# Mutating a nanobody against a helix-turn-helix protein

A helical methionine, with its flexible, water-shy side chain, marks the site on this target, a helix-turn-helix domain-containing protein from Enterobacterales. The starting nanobody met it with residues from CDR1 and CDR2. All the complexes here were modeled, and every outcome is a prediction drawn from them, not a measurement.

Target sequence: MSTSYDEKLKAIRKAEGLTQAQLSDLTGIGLSTIKNYETKLKDVGLSVIEKVLSVPKLQKYTLWLMTDQTAPESGQVAPASEFFDTDSKRQKSGA

Starting nanobody: QVQLQESGGGLVQAGGSLRLSCAASGTTSILLAMGWYRQAPGKEREFVATIFIKGLTVYADSVKGRFTISRDNAKNTVYLQMNSLKPEDTAVYYCAVTDLDNPGVLYWGQGTQVTVSS

Co-folded model of the target and the binder:
Amino acid sequence: MSTSYDEKLKAIRKAEGLTQAQLSDLTGIGLSTIKNYETKLKDVGLSVIEKVLSVPKLQKYTLWLMTDQTAPESGQVAPASEFFDTDSKRQKSGA
Amino acid sequence: QVQLQESGGGLVQAGGSLRLSCAASGTTSILLAMGWYRQAPGKEREFVATIFIKGLTVYADSVKGRFTISRDNAKNTVYLQMNSLKPEDTAVYYCAVTDLDNPGVLYWGQGTQVTVSS
Repeated sequence: MSTSYDEKLKAIRKAEGLTQAQLSDLTGIGLSTIKNYETKLKDVGLSVIEKVLSVPKLQKYTLWLMTDQTAPESGQVAPASEFFDTDSKRQKSGA
Repeated sequence: QVQLQESGGGLVQAGGSLRLSCAASGTTSILLAMGWYRQAPGKEREFVATIFIKGLTVYADSVKGRFTISRDNAKNTVYLQMNSLKPEDTAVYYCAVTDLDNPGVLYWGQGTQVTVSS
């Protein structure tokens, strides 16, 4: 099962304990842009993805963000399931 | 429909080198990530390496320092340079790509056999 980029980026923000404003400061993504994709008003574009992956502390999510795959033995992880919205991850985590 | 054409596999002695290529066609979308996975007989498919459109790379620990991934965005082609090959690198290697317009969808090639003899 795949998760949209906006859902994945929100899960990363929550897992890192960041407010939308803190994520904006850390990545250089405009605050309104973050609000728009987290409320599904706009799709996530390439520039948003590039800005997130330019931050070293967020690079551990790179493989998962792009491909839905993880490689924990290689330091590539997904956010813990508790940082996802409850509707999909906990019901479908084995698929 | 995205079509992936892999090449460069074969038989090589341990310590040798191979270069895999995978050309993507059949899409107008931006290919966000291009990469390689491998599957040895009786084992699960495992991640090898991926490269993102702006050049960020991720490698499995088992191949770091021996394998180098690169891409040519003008040709929508990804390369895997495999040096210092070991018998445990023997597997079918699959090209895998994602595009920006279909999040969470990973498109797979048909695979190319790499066999490393001792």

Numbering runs sequentially along each chain, not by an antibody scheme. All mutations were in the nanobody, and each candidate was made from, and compared with, the best design so far.

## I30T and L106I

In CDR1, Ile30 grazed the target's Leu46, while Leu106 in CDR3 lay against its Thr67 and Gln69. The pair left the score essentially unchanged and was not kept. Thr30 made no lasting contact, and Ile106 retained both partners, as suits an isomer of leucine.

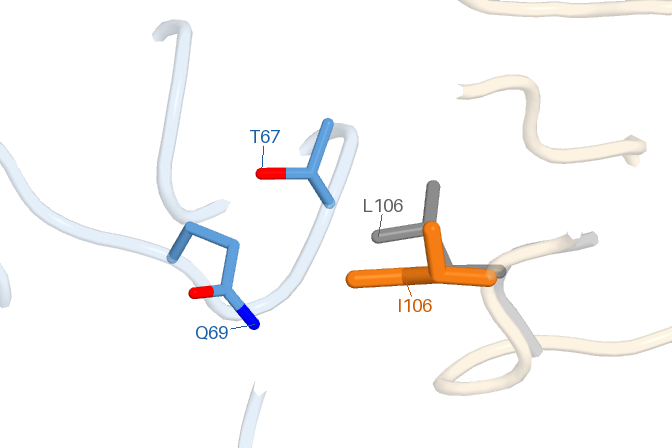
L106I beside Thr67 and Gln69, with the old side chain gray, the new one orange and target residues blue. Only one of the repeated predictions is pictured each time, with dashes for its possible hydrogen bonds; some don't hold up in repeat predictions, and the text doesn't count them.

## Y59F and G104I

Tyr59 in CDR2 brushed the target's Ser74, and Gly104 in CDR3 skimmed its Ser2 and Asp68. This candidate was far inferior by the score, with no reliable docking. A branched side chain may not fit where glycine sat, though the lost tyrosine hydroxyl could also have mattered.

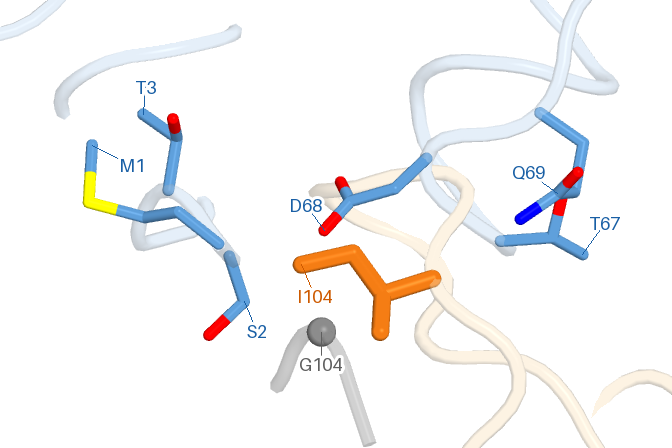
G104I laid onto the earlier pose, near target Ser2, Thr67 and Asp68.

## K54Q

Lys54 in CDR2 rested against the target's Glu50. Predicted binding hardly moved, and lysine stayed. Glutamine reached the same glutamate, although nanobody residues 56, 58 and 61 each lost a contact. A positive charge was apparently dispensable here.

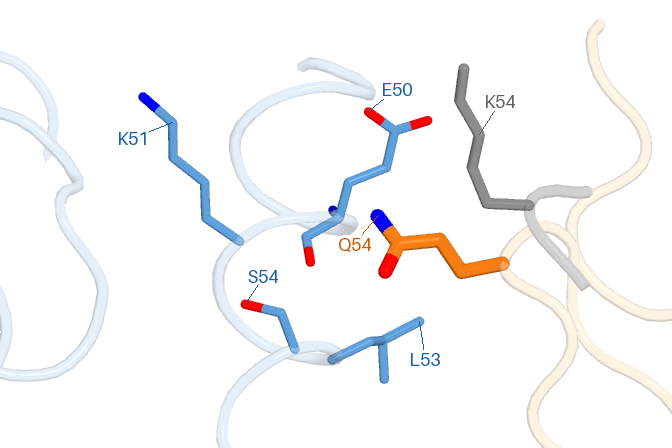
K54Q with target Glu50 and Lys51.

## P103Y

Pro103 in CDR3 leaned on the target's Tyr5. With tyrosine there, the nanobody was predicted to bind more weakly. The new ring touched both Ser4 and Tyr5 of the target, so the contacts do not explain the decline. Proline's restraint on the loop may have been worth more than extra surface.

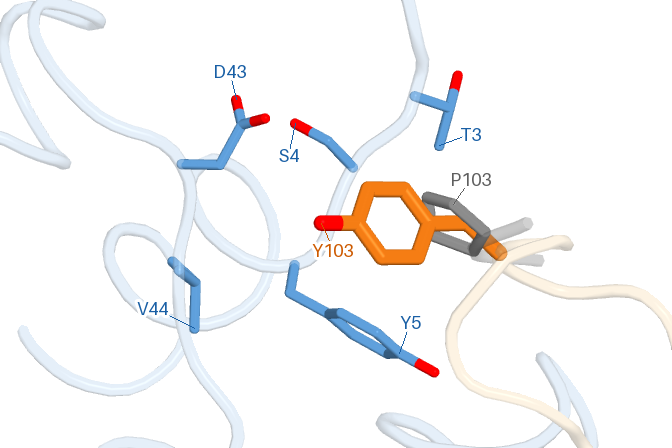
P103Y beside target Ser4 and Tyr5.

## V58N and G104Y

Val58 in CDR2 sat against the target's Thr62 and Gln76, and Gly104 lay at the edge of its Ser2 and Asp68. The score judged this candidate far inferior, and its placement was uncertain. Either a polar amide replacing valine or a large ring replacing glycine could have been responsible.

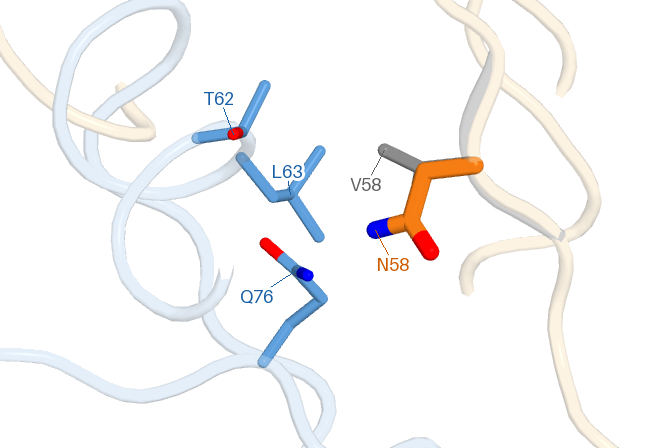
V58N laid onto the earlier pose, with target Thr62, Leu63 and Gln76.

## L56R and G104A

Leu56 in CDR2 covered the target's Leu53 and Thr62; Gly104 had only its faint contacts. Much weaker binding was predicted, without a dependable complex. Arginine would bring charge onto a largely nonpolar patch, and even alanine restricts a backbone more than glycine does, but the two effects could not be separated.

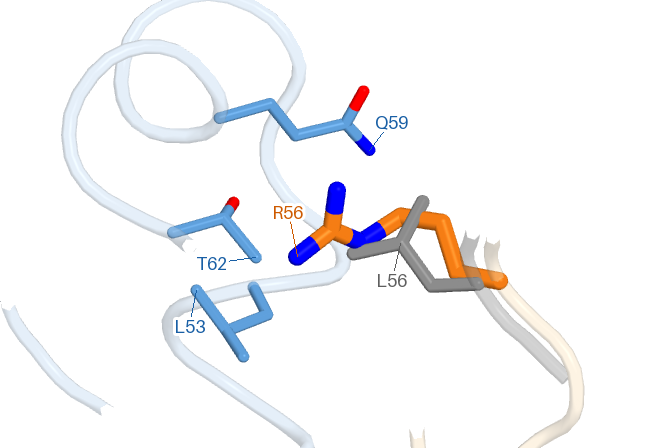
L56R laid onto the earlier pose, with target Leu53, Gln59 and Thr62.

## V58Q and P103F

These mutations replaced the valine against the target's Thr62 and Gln76 and the proline against its Tyr5. The candidate was far inferior by the score and found no convincing orientation. An aromatic ring at 103 had already cost something, and the polar glutamine may have added to that.

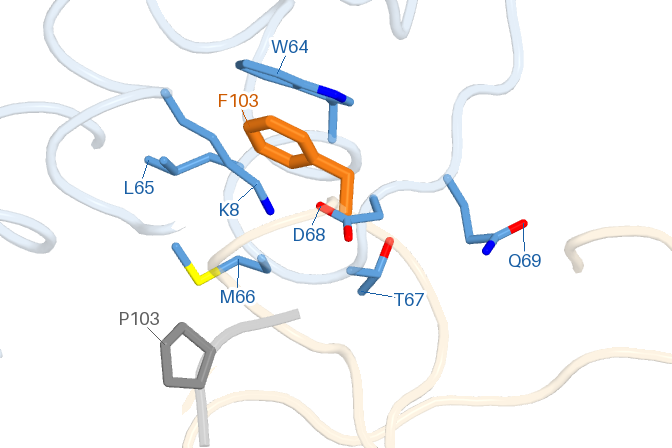
P103F laid onto the earlier pose, near target Lys8, Leu65 and Met66.

## K54F

Lys54's partner was still the target's Glu50. Phenylalanine scored about the same and was not adopted. The ring spread over target Leu46, Ile49 and Glu50, but the nanobody's Ile53, Leu56 and Thr98 each gave up a contact, so gains and losses may have canceled.

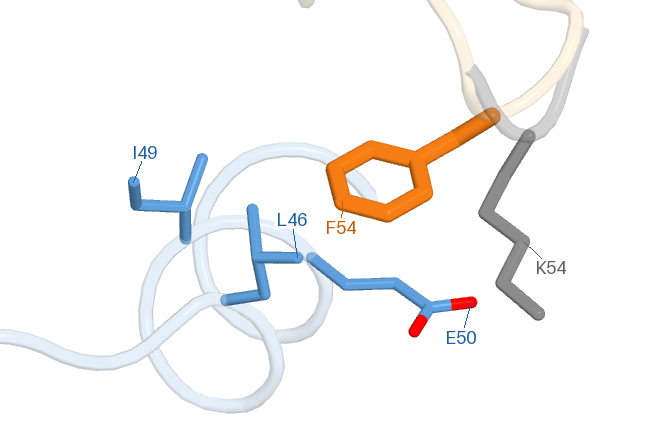
K54F with target Leu46, Ile49 and Glu50.

## A33E and F52L

Ala33 in CDR1 and Phe52 in CDR2 both met the target's Met66, with Phe52 also reaching Thr62. The mutant was predicted to bind far more weakly, and no trustworthy arrangement emerged. Burying a carboxylate beside methionine would be costly, and shrinking the ring probably removed nonpolar cover too.

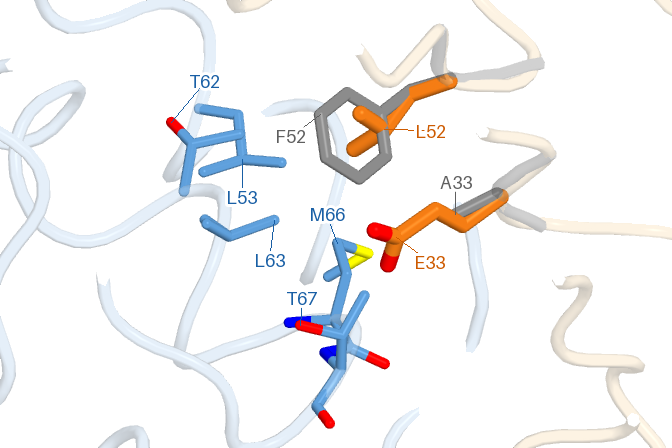
F52L and A33E laid onto the earlier pose, around target Thr62, Leu63 and Met66.

## L100F and P103V

In CDR3, Leu100 touched the target's Leu46 and Pro103 its Tyr5. The outcome was a near tie, leaving the starting design in place. Phe100 spanned target Tyr5, Gly45 and Leu46 and made a backbone hydrogen bond to Tyr5. Val103 met Ser4 and Tyr5, with a backbone hydrogen bond to Ser2. Losing the proline may have offset these gains.

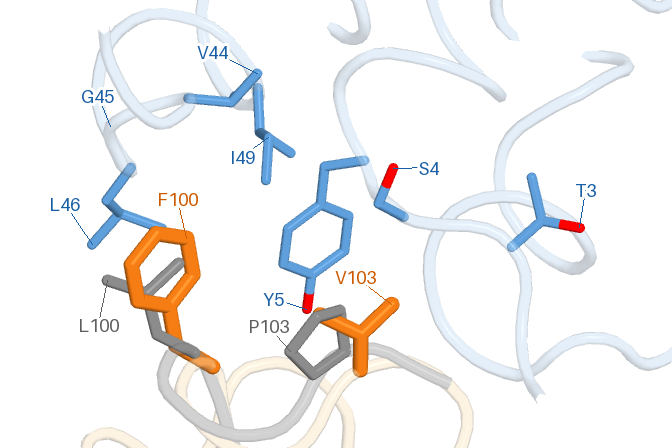
L100F and P103V with target Ser4, Tyr5, Gly45 and Leu46.

## Y59H and P103I

Tyr59 only just reached the target's Ser74, while Pro103 lay on its Tyr5. By the score, this pair was inferior. Both replacements kept those contacts, though the nanobody's Thr98 left target Thr67. The result fit a preference for proline, without clearing the histidine of blame.

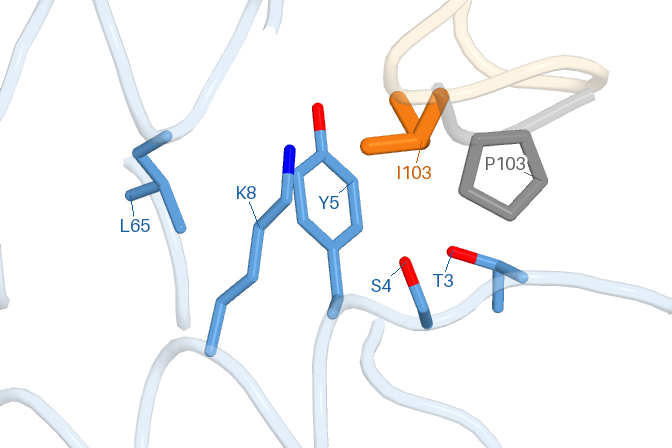
P103I near target Ser4, Tyr5 and Lys8.

## L32V and L100F

Leu32 in CDR1 bridged the target's Tyr5 and Met66, and Leu100 met its Leu46. This candidate was predicted to bind more tightly and became the best design so far. Val32 kept only Met66, while Phe100 again covered Tyr5, Gly45 and Leu46, with the backbone hydrogen bond to Tyr5. The smaller valine may have made room for the ring, and this time Pro103 was intact.

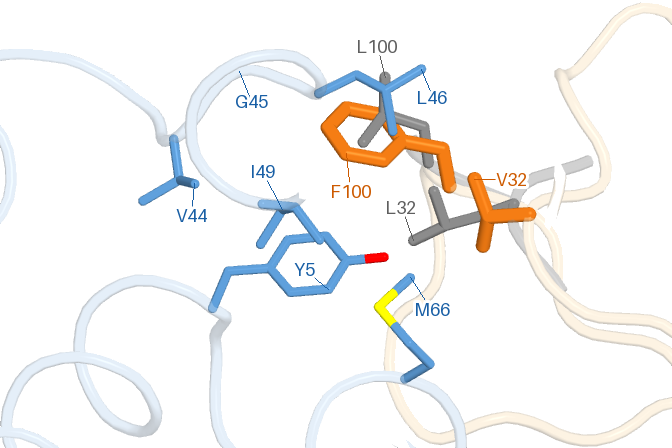
L100F and L32V with target Tyr5, Gly45, Leu46 and Met66.

## A33G and P103S

Ala33 now only brushed the target's Met66 and Thr67, while Pro103 lay on Tyr5 and made a backbone hydrogen bond to Ser2. Predicted binding became much weaker, and the docking was unreliable. Both mutations removed nonpolar surface and probably loosened their loops.

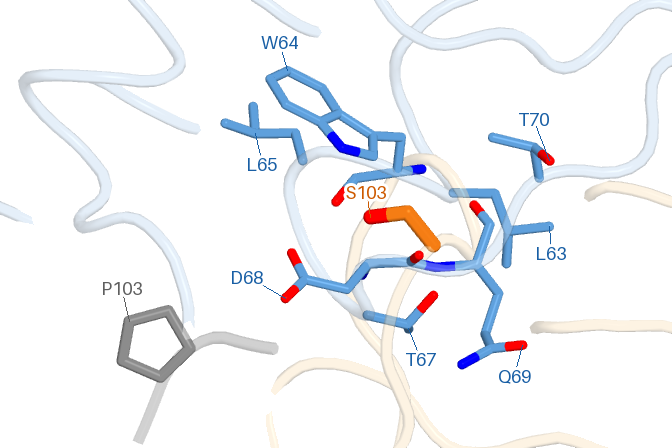
P103S laid onto the earlier pose, near target Leu65, Thr67 and Asp68.

## V58S and D99A

Val58 contacted the target's Gln76, and Asp99 in CDR3 grazed its Tyr5. The candidate proved inferior by the score. Ala99 stayed marginal, and Ser58 merely skimmed target Ser74 and Gln76. A backbone hydrogen bond to Ser74 shifted from the nanobody's Asp61 to its Tyr59. Serine was plausibly too small and polar, although D99A may have contributed.

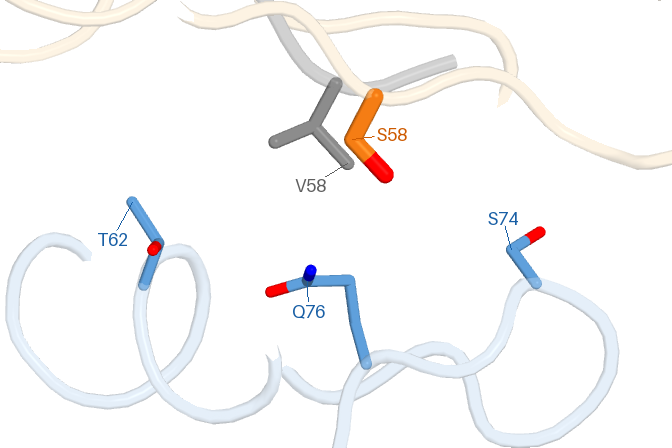
V58S with target Thr62, Ser74 and Gln76.

## T50D and P103T

Thr50 in CDR2 lightly touched the target's Leu63, and Pro103 held its Tyr5 and Ser2. The score rated this pair far inferior, with no credible complex. A charge beside leucine and a less constrained CDR3 were both possible causes.

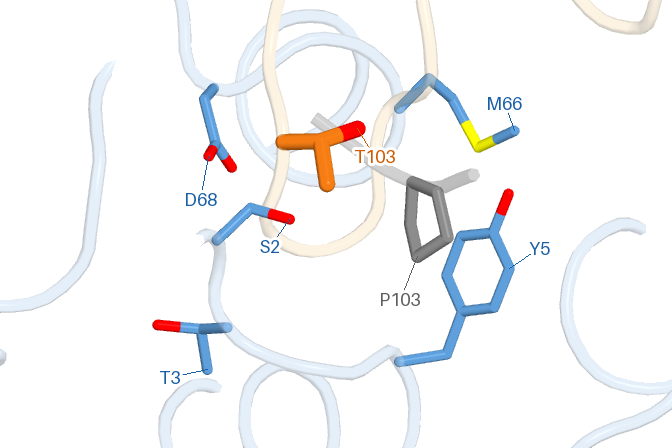
P103T laid onto the earlier pose, near target Ser2, Tyr5 and Asp68.

## A33L and I53L

Ala33 had slight contact with the target's Met66 and Thr67, as did Ile53 in CDR2 with its Leu46 and Glu50. Tighter binding was predicted, and both mutations were carried forward. Leu33 settled against Met66, while the new Leu53 remained peripheral. The nanobody's Phe52 traded target Thr62 for Ile49, Glu50 and Leu53. Filling space beside the methionine seemed the likelier benefit, but neither mutation was tested alone.

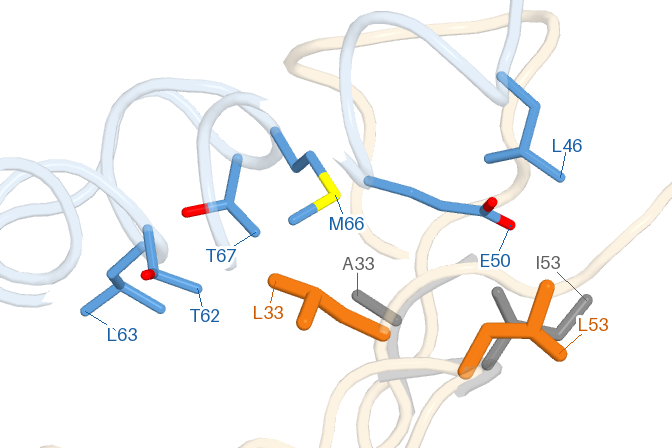
A33L and I53L with target Leu46, Glu50, Leu63 and Met66.

## K54L

In the updated design, Lys54 still lay along the target's Glu50. The leucine variant was predicted to bind more weakly, although it kept that contact. Lost charge alone is a poor explanation, since glutamine and phenylalanine had been tolerated in the starting design. The cause remained unclear.

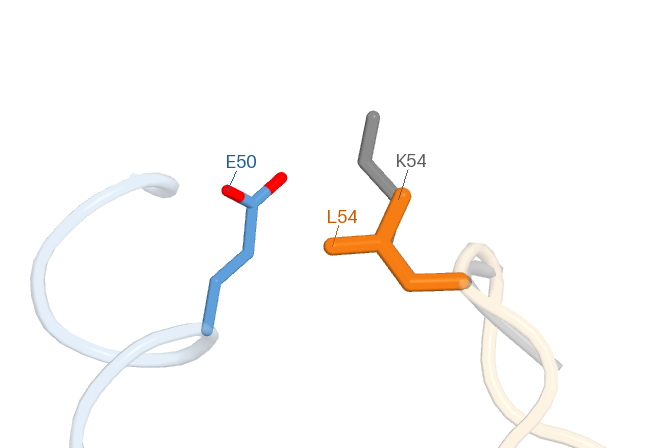
K54L beside target Glu50.

## K54L and F100L

The same mutation opposite the target's Glu50 was combined with reversion of Phe100, which covered its Tyr5, Gly45 and Leu46. This candidate was far inferior by the score. Leu54 still met Glu50, but Leu100 scarcely reached Tyr5 or Leu46, and the hydrogen bond disappeared. The nanobody's Ile30 and Phe47 also lost contacts. The larger drop than with K54L alone pointed to the value of the ring.

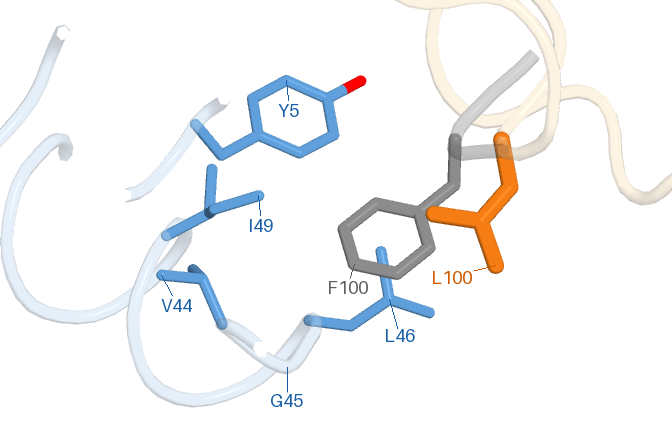
F100L with target Tyr5, Gly45 and Leu46.

## V58I

Val58 sat against the target's Thr62 and Gln76. Isoleucine was superior by the score and was kept. It held the same partners, even as the nanobody's Asp61 lost its backbone hydrogen bond to target Ser74. One more carbon probably filled the space better, consistent with the poor showing of candidates carrying polar residues here.

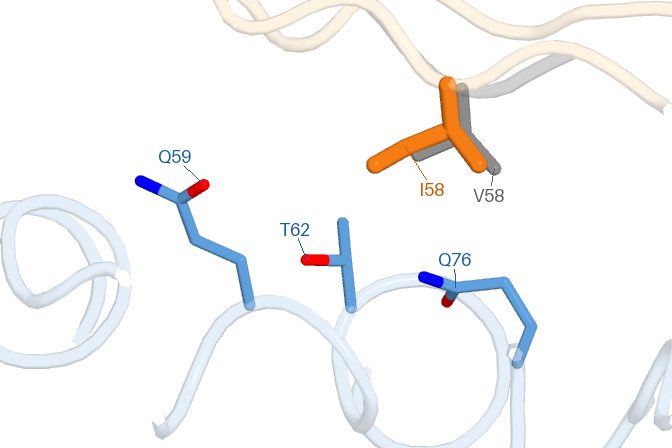
V58I with target Gln59, Thr62 and Gln76.

## The resulting design

The best design overall carried L32V, A33L, I53L, V58I and L100F. It was predicted to bind far more tightly than the starting nanobody, with a confidently modeled interface.

Final nanobody: QVQLQESGGGLVQAGGSLRLSCAASGTTSILVLMGWYRQAPGKEREFVATIFLKGLTIYADSVKGRFTISRDNAKNTVYLQMNSLKPEDTAVYYCAVTDFDNPGVLYWGQGTQVTVSS

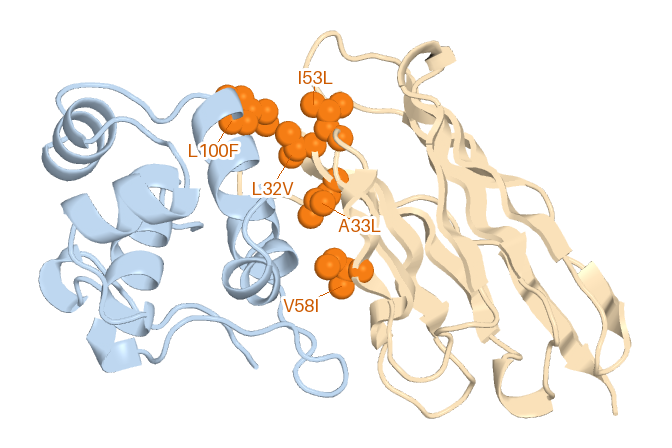
The final complex, with the target pale blue, the nanobody pale orange and the mutated side chains as orange spheres.

## What this target wants

The predictions favor nonpolar cover around the target's Met66, supplied by the nanobody's Val32, Leu33 and Phe52. They favor an aromatic ring at 100 across target Tyr5, Gly45 and Leu46, and isoleucine at 58 against Thr62 and Gln76; these two preferences were the best isolated. The nanobody's Phe47, Leu56 and Leu106 extended the interface, and its Lys54 opposite Glu50 was never bettered.

They also favor keeping the nanobody's Pro103 against target Tyr5, and its Gly104, which in the final model formed a backbone-to-backbone hydrogen bond with Met66. They argue against side chains at 104, charges at 33, 50 or 56, and polar residues at 58, though those warnings all came from paired mutations.